# Design review of a minibinder against adipose-secreted signaling protein

The surface covered on adipose-secreted signaling protein, from Chelicerata, combined a hydrophobic patch of strands and loops, a rim of basic side chains, and an extended stretch near the N-terminus. All structures and binding effects here were predicted by computation, and none was measured.

Target sequence: MEVDSGTSVHKVHFQETLDTFGHDSGIVVQPLNDVVINVHLGFVQVNHRYEVRFQFDSPAHLGSLSVRTQDPPNLNLRVLELKPVISTGPRYEVVLEFLAYKEKLLREQLLLQSCNNPLLTLTLVLNARVLGKGKGTPFLKTGIHCIGIEMEEESESDWQGFD

Starting binder, 77 residues: QSMLDILAAVDEIEDLTFEYGKPERIGGILYSAFIFKYRRKSGERRILRQLVPDSMKKKANNLAQRIFFAWDELQLQ

A model of the two together, with the target as the first chain:
Amino acid sequence: MEVDSGTSVHKVHFQETLDTFGHDSGIVVQPLNDVVINVHLGFVQVNHRYEVRFQFDSPAHLGSLSVRTQDPPNLNLRVLELKPVISTGPRYEVVLEFLAYKEKLLREQLLLQSCNNPLLTLTLVLNARVLGKGKGTPFLKTGIHCIGIEMEEESESDWQGFD
Amino acid sequence: QSMLDILAAVDEIEDLTFEYGKPERIGGILYSAFIFKYRRKSGERRILRQLVPDSMKKKANNLAQRIFFAWDELQLQ
């Protein structure tokens, strides 16, 4: 396979007139159907822990929402707050603690349910593109900020004088 | 050749990755570098080094994220 011999490199200047797609820095919240909302967090860094805040509309048939208990708990995603924006409206604000534990595409599910009927559920599918070590510091979307960095490779870092 | 070309062709590419490159100074203007590496389904490998002036970094970053939004959604089908 001659893949390296066929690699072409193009250097291109970004044009000012091509900004229609690039003006919105918010977390993208995309309802797919009555039971799934797709959420795009954009670029984050591997082994960084983030606080993530965004709003979404609850489908009308669910009424009040609560977080569905997971067993075992998801150690990479924790709900810090889930509340209606206006006490009678369908709009909720959620605050999450999120650990970007692996590179490339990271997809996590947050399970919610109707307070009055736990058989009625809503899943928030959180998508993040995770940049690996040495790949630069991403511009975080509005509503996301880093709250900590997890140490990686702890077992290898215990070798004295190896690094 | 541009990030818009990648966005228009997301269904024709594989192994798409992104990283920030070292800035370049050209004619006294400092540019950030946005690097996309990918393979076309034909097997051809491409590297796009998109030079972005400081005034456009946020807009270009949002477009880069839009590319991956579209790419990732194709993987869900």
């Amino acid at each position: 396979m001659e893949v390296d011999s066929g690699t072409s490199v193009h250097k291109v200047h970004f044009q000012e007139t091509l900004d229609t797609f690039g003006h919105d820095s918010g977390i993208v919240v995309q309802p797919l159907n009555d039971v799934v909302i797709n959420v795009h967090l954009g670029f984050v860094q591997v082994n960084h822990r983030y606080e993530v805040r965004f709003q979404f509309d609850s489908p009308a048939h669910l009424g009040s929402l609560s977080v569905r208990t997971q067993d075992p708990p998801n150690l990479n995603l924790r709900v810090l707050e889930l509340k209606p924006v206006i006490s009678t409206g369908p709009r909720y604000e959620v605050v999450l603690e999120f650990l970007a534990y692996k590179e490339k595409l990271l997809r996590e599910q947050l399970l919610l349910q109707s307070c009055n009927n736990p058989l009625l559920t809503l899943t928030l599918v959180l998508n993040a593109r995770v940049l690996g070590k040495g790949k630069g510091t991403p511009f975080l979307k509005t509503g996301i900020h880093c709250i900590g960095i997890e140490m990686e490779e702890e077992s290898e870092s215990d070798w004295q004088g190896f690094d | 050749q541009s990030m818009l070309d990648i966005l228009a062709a997301v269904d024709e590419i594989e192994d798409l990755t992104f990283e920030y490159g070292k800035p370049e100074r050209i004619g006294g203007i400092l540019y950030s570098a946005f690097i996309f590496k990918y393979r076309r389904k034909s097997g051809e490998r491409r590297i796009l080094r998109q030079l972005v002036p400081d005034s456009m970094k946020k807009k270009a970053n949002n477009l880069a994220q839009r590319i991956f939004f579209a790419w990732d959604e194709l993987q869900l089908q």

The binder's first strand and second helix covered target Phe43, Leu131 and Phe139, with polar links to target Arg129, Lys135 and Lys141. Its fourth strand paired with the target backbone from Ser8 to Phe14. Each round changed the best design so far, called the parent.

## Round 1: Glu19Tyr/Gly43Phe/Leu51Trp

Glu19Tyr/Gly43Phe/Leu51Trp was predicted to render the binder far less potent than the parent. On the binder's first strand, Glu19 had formed a salt bridge with target Lys135. On the fourth, Leu51 had rested against target Lys11 and His13, while Gly43 had no stable partner. The variant could not be placed reliably, so neither the lost charge nor the added aromatic bulk could be singled out.

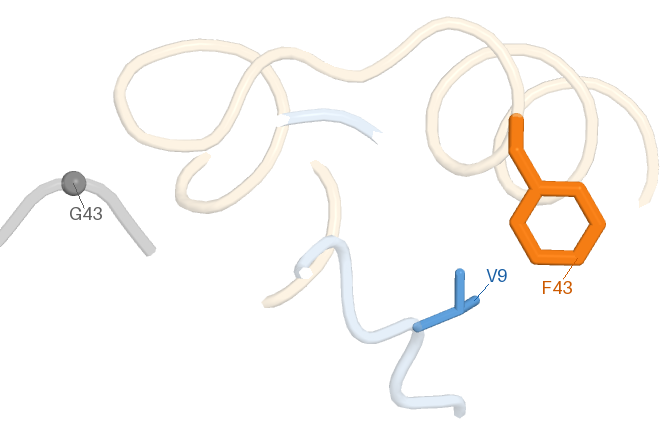
Gly43Phe near target Val9, with the variant superposed on the parent's pose, the old side chain gray, the new one orange and the target residue blue. The close-ups each come from a single predicted structure, whose polar contacts are dashed; a bond that most other predictions lack is treated as absent in the text.

## Round 2: Lys59Glu

Next came Lys59Glu, which left predicted binding about the same. The second-helix lysine had lain against target Asp19 and Gly22, whereas glutamate only grazed target Gly22 and His23 in a shifted pose. Tolerance of a charge reversal suggested that the lysine contributed little.

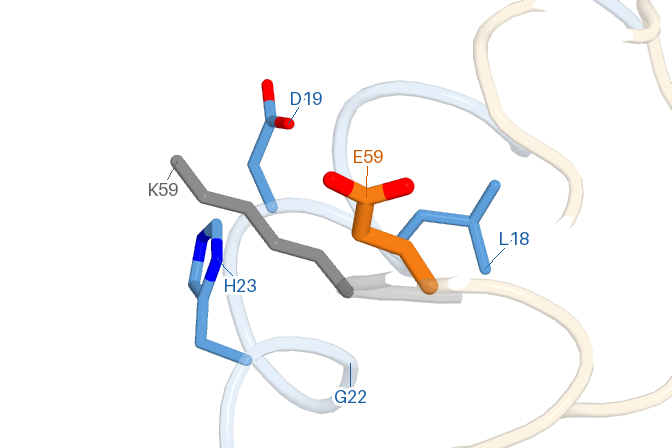
Lys59Glu beside target Leu18, Asp19, Gly22 and His23.

## Round 3: Met56Glu

In terms of modelled binding, Met56Glu was neither a gain nor a loss. This loop methionine had touched target Phe14 and Glu16, and glutamate kept neither contact. The pose moved and binder Glu24 lost its salt bridge to target Lys11, so these interactions appeared dispensable.

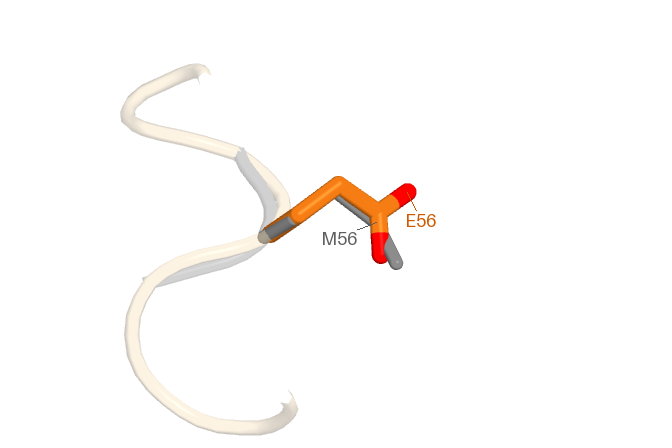
Met56Glu, with the parent superposed on the new pose and no target residue near enough to show.

## Round 4: Lys57Tyr/Ala60Trp/Phe69Leu

Lys57Tyr/Ala60Trp/Phe69Leu lowered the binder's expected potency. Along the second helix, Tyr57 retained the contact with target Phe139, and Trp60 reached target Leu18 as well as Phe14. The smaller binder Leu69 kept target His40 but lost Val28. Crowding by tryptophan or thinner packing by leucine might have been responsible, but neither was tested alone.

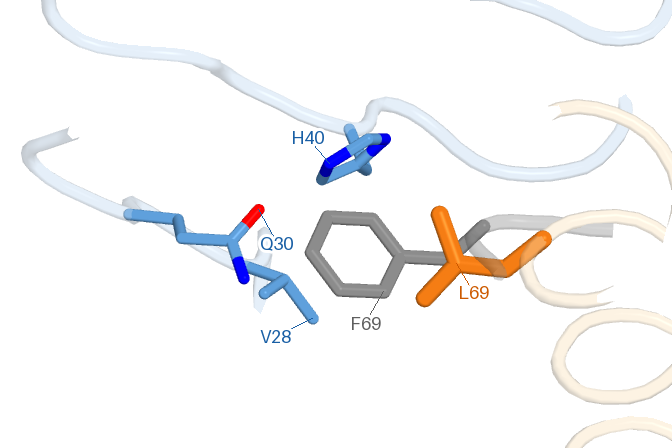
Phe69Leu with target Val28, Gln30 and His40.

## Round 5: Ile47Trp/Gln50Phe/Asp72Gln

The next combination, Ile47Trp/Gln50Phe/Asp72Gln, hurt predicted binding. In the binder's fourth strand, Trp47 lost isoleucine's backbone pairing with target Ser8 and His10, and Phe50 could not replace glutamine's hydrogen bonds to the backbone of target Val12 and His13. In the second helix, neutral Gln72 still touched target Leu105 but gave up the salt bridge to Arg129. Any of these losses could have mattered.

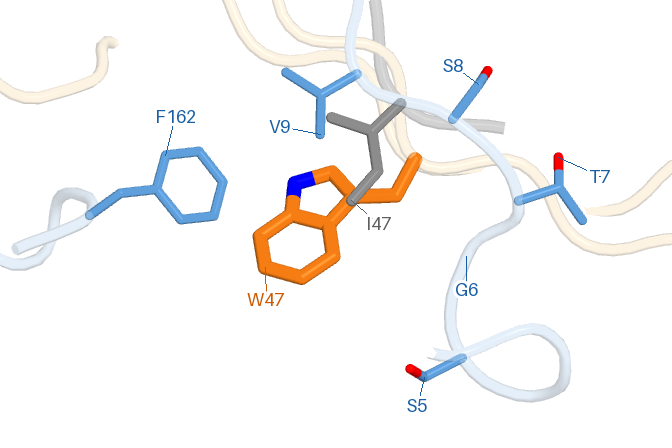
Ile47Trp beside target Ser5 through Val9 and Phe162.

## Round 6: Asn61Gln

For computed binding, Asn61Gln was level with the parent. The longer amide on the second helix preserved the hydrogen bond to the backbone of target Phe139 and added packing against target Phe43 and Pro138. Losses elsewhere, including binder Tyr20's contact with target Thr137, may have offset this.

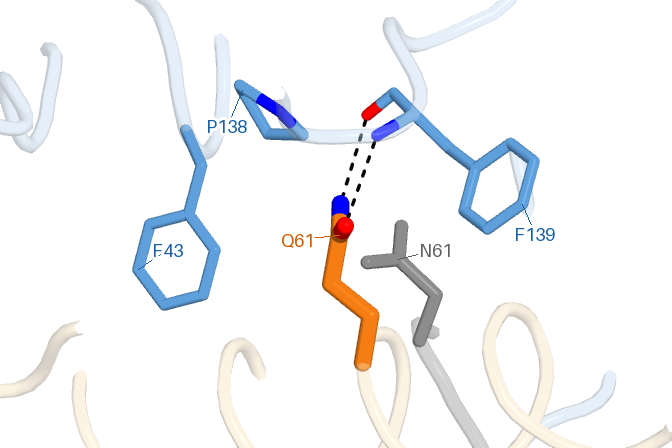
Asn61Gln among target Phe43, Pro138 and Phe139.

## Round 7: Val52Trp

Val52Trp was predicted to leave the binder about equally potent. The fourth-strand valine had sat against target Phe14, but the pose shifted and tryptophan found no lasting contact. A larger hydrophobic side chain did not automatically bring more packing.

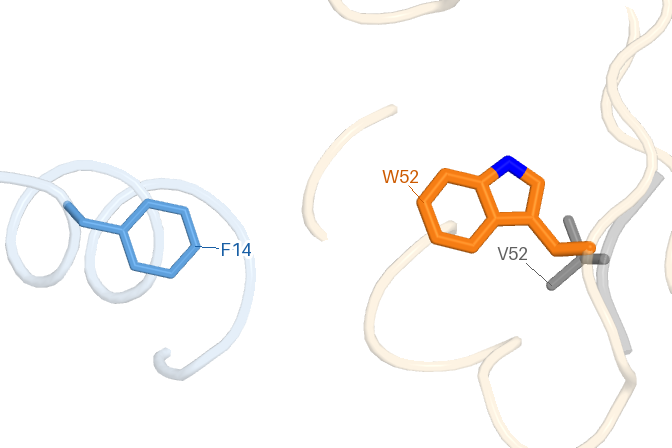
Val52Trp near target Phe14.

## Round 8: Arg46Lys/Asn62Ala/Leu76Gln

With Arg46Lys/Asn62Ala/Leu76Gln, modelled binding suffered. Binder Lys46 dropped the fourth-strand arginine's hydrogen bond to target Ser8. On the second helix, Ala62 lacked the amide that had bonded to target Gly22 and Ser25, while Gln76 stayed against target Arg107. The missing hydrogen bonds were a plausible cause, though no single change could be blamed.

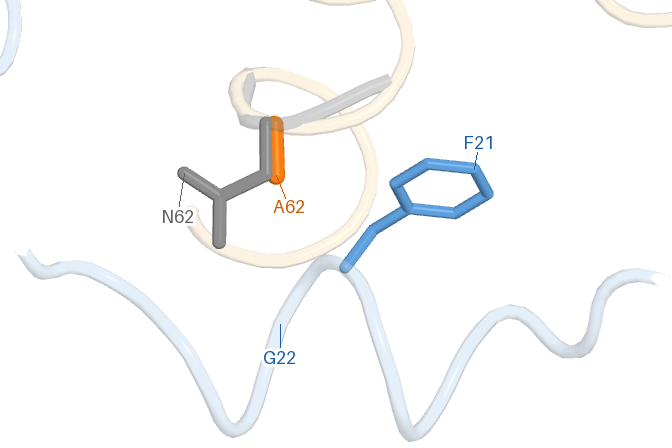
Asn62Ala near target Phe21 and Gly22, with the parent superposed on the new pose.

## Round 9: Gln1Asp

In predicted binding, Gln1Asp was no step forward or back. The binder's first residue went from having no regular partner to touching and hydrogen bonding with target His10. A bond at a potentially mobile chain end may have offered little over bonding with water.

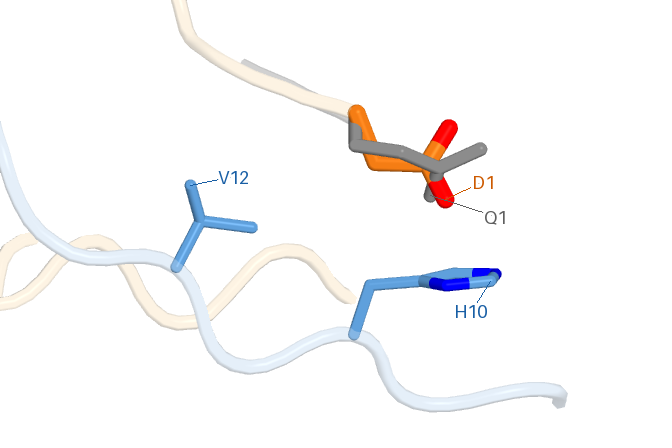
Gln1Asp with target His10 and Val12.

## Round 10: Arg45Lys

Arg45Lys left expected potency essentially unchanged. This fourth-strand position kept its packing against target Thr7 and backbone bond with Ser8, and lysine added a salt bridge to target Asp4. That peripheral ion pair apparently counted for little, and the starting design remained the parent.

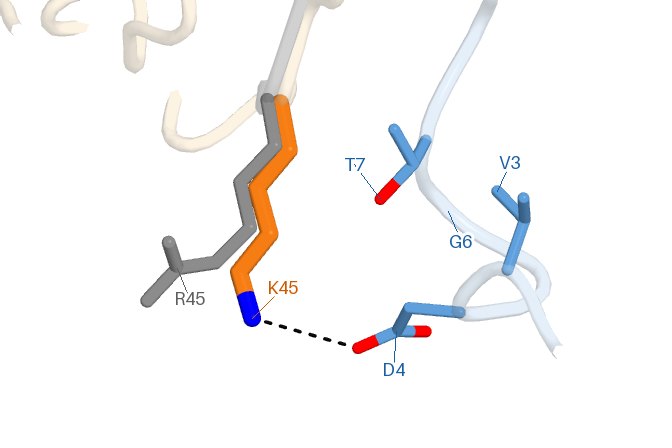
Arg45Lys beside target Val3, Asp4, Gly6 and Thr7.

## Round 11: Gln65Glu

Then came Gln65Glu, which helped predicted binding. The second-helix side chain stayed against target Gly42 and Phe43, while its hydrogen bond with target Lys141 became a salt bridge. Glutamate offered nearly the same shape with a complementary charge. That seemed to outweigh the loss of its hydrogen bond to the backbone of target Phe139 and of those made by binder Asn61 and Asn62. The change was carried forward.

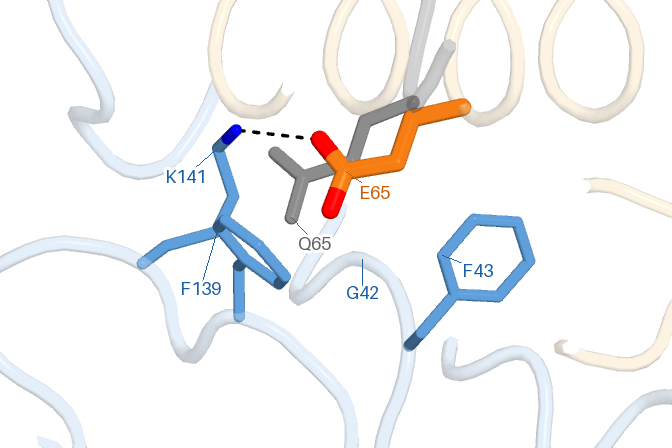
Gln65Glu with target Gly42, Phe43, Phe139 and Lys141.

## Round 12: Glu65Ser

In terms of computed binding, Glu65Ser was a step backward from the new parent. Serine still touched target Phe43, but lost Gly42 and made only a hydrogen bond to Lys141. Binder Asn61 and Asn62 regained bonds to the target backbone, which apparently did not make up for glutamate's reach and charge. Binder Glu65 stayed.

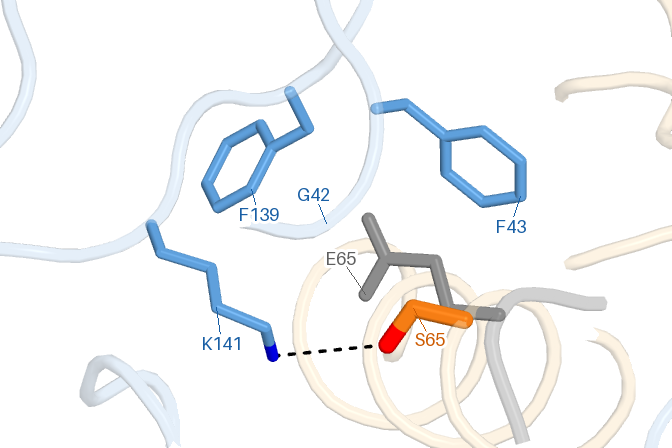
Glu65Ser with target Gly42, Phe43, Phe139 and Lys141.

## Round 13: Ser32His

Ser32His was predicted to render the binder more potent. The third-strand serine had made no persistent contact, whereas histidine lay against target Phe139, and binder Phe34 joined it there. As the pose shifted, binder Met3, Leu4 and Arg49 lost contacts with the target's N-terminal region. Surrounding the target's phenyl ring with other rings was probably the better trade, and the change was kept.

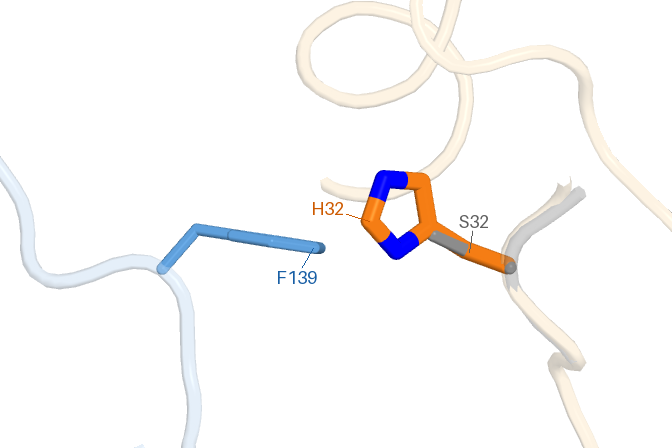
Ser32His beside target Phe139, with the parent superposed on the new pose.

## Round 14: Asp72Glu

As for Asp72Glu, it hurt modelled binding severely and was dropped. The longer second-helix acid retained the salt bridge to target Arg129 and added packing against that residue and target Leu105. These contacts did not explain the decline. The pose shifted, so the extra methylene may have held the helix in a less favorable position.

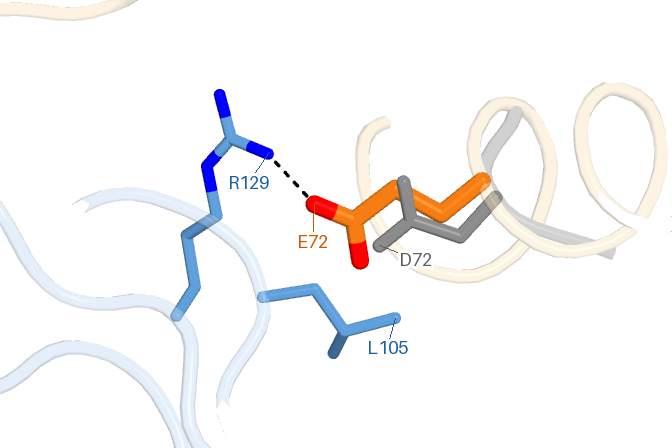
Asp72Glu with target Leu105 and Arg129, with the parent superposed on the new pose.

## Round 15: Phe34Pro/Ala70Ser/Glu73Val

For predicted binding, Phe34Pro/Ala70Ser/Glu73Val was a large step backward. Binder Pro34 lost the ring contact with target Phe139. On the second helix, Ala70 had only brushed target Leu18, Glu73 had no stable partner, and neither replacement found one. Proline lacks a backbone NH and might have disturbed the third strand, while serine and valine generally suit helices less well. The effects were not separated.

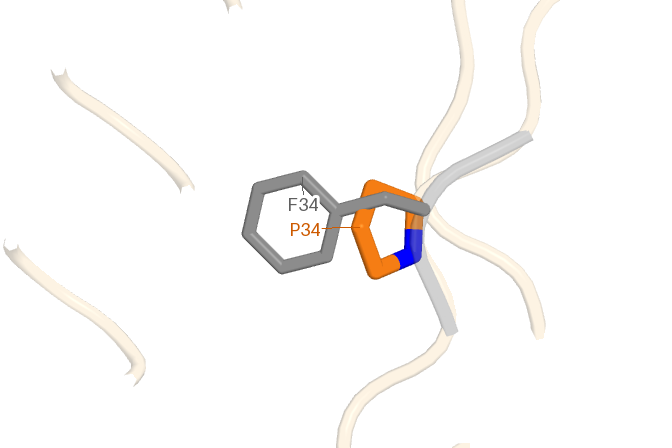
Phe34Pro, with the parent superposed on the new pose and no target residue near enough to show.

## Round 16: Lys58Ile/Glu65Gln/Phe68Met

Lys58Ile/Glu65Gln/Phe68Met raised the binder's expected potency, and all three second-helix changes were carried forward. Binder Ile58 settled against target Ser25, which lysine had only skimmed, and flexible Met68 took over phenylalanine's contacts with target Phe43 and Arg129. Binder Gln65 returned to a hydrogen bond with target Lys141. In the shifted pose, binder Tyr20 reached target Phe43, and binder Glu73 formed a salt bridge with target Arg107. Since glutamate had earlier beaten glutamine, the gain could not be read as support for that reversal alone.

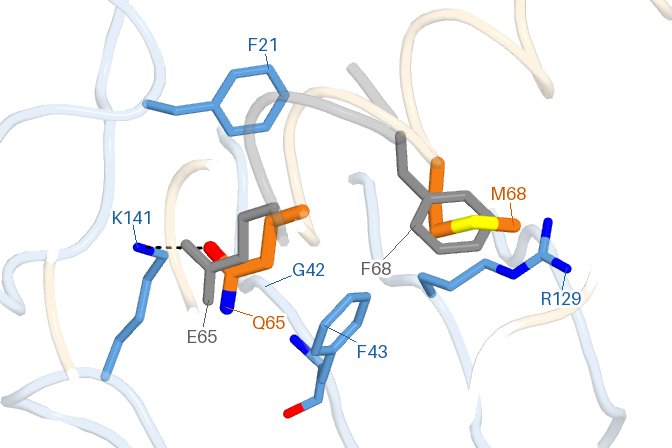
Glu65Gln and Phe68Met among target Phe21, Gly42, Phe43, Arg129 and Lys141.

## Round 17: Met68Glu

Met68Glu followed, and it weakened predicted binding. Glutamate still touched target Phe43 and Arg129 and gained a salt bridge to the latter, but the pose moved and binder Tyr20 lost target Phe43. Stripping water from a carboxylate beside that hydrophobic ring may have cost more than the ion pair returned. Methionine was retained.

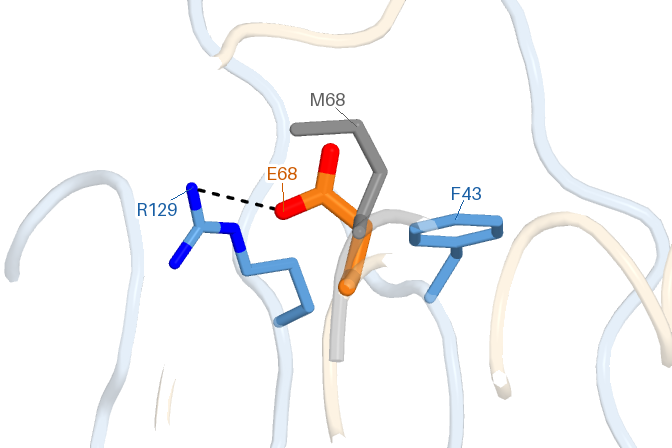
Met68Glu beside target Phe43 and Arg129.

## The resulting design: Ser32His/Lys58Ile/Phe68Met

The round 16 variant ranked best overall, with far better predicted binding than the start and a confidently modelled interface.

Final sequence: QSMLDILAAVDEIEDLTFEYGKPERIGGILYHAFIFKYRRKSGERRILRQLVPDSMKIKANNLAQRIMFAWDELQLQ

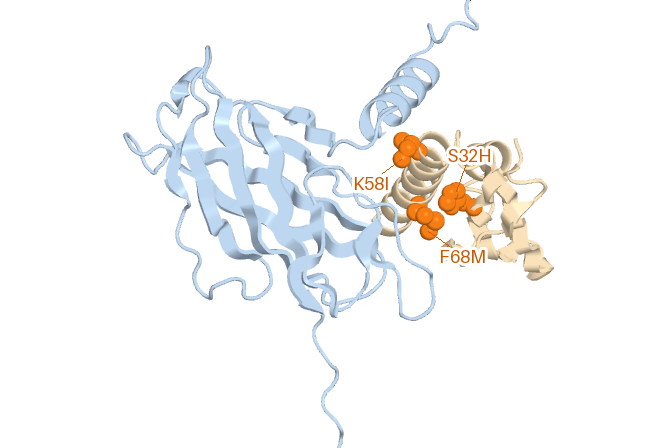
The whole final complex, with the target pale blue, the binder pale orange and side chains that differ from the start as orange spheres.

## What this target wanted from a binder

The predictions favored close packing around target Phe43 and Phe139. Binder Phe18, Tyr20, Ala64, Gln65 and Met68 covered the former, while binder Tyr20, His32, Lys57 and Asn61 surrounded the latter. Single changes supported histidine's ring over serine at binder position 32 and nonpolar methionine over glutamate at 68. Binder Ile58 was supported only as part of a combination.

Around this patch, the preferred design matched basic residues with acids: binder Glu19, Asp72 and Glu73 met target Lys135, Arg129 and Arg107, respectively. Binder position 72 did best with the short aspartate. Position 65 suited a long polar side chain facing target Lys141, and glutamate there remained untested in the final background.

The predictions argued against a longer acid at binder position 72, an acid at 68 or serine at 65. Combined changes also cast doubt on proline in the third strand and on adding several bulky aromatics at once. Extra polar contacts with the target's N-terminal stretch brought no computed gain, and the fourth strand that first held it was absent from the final interface.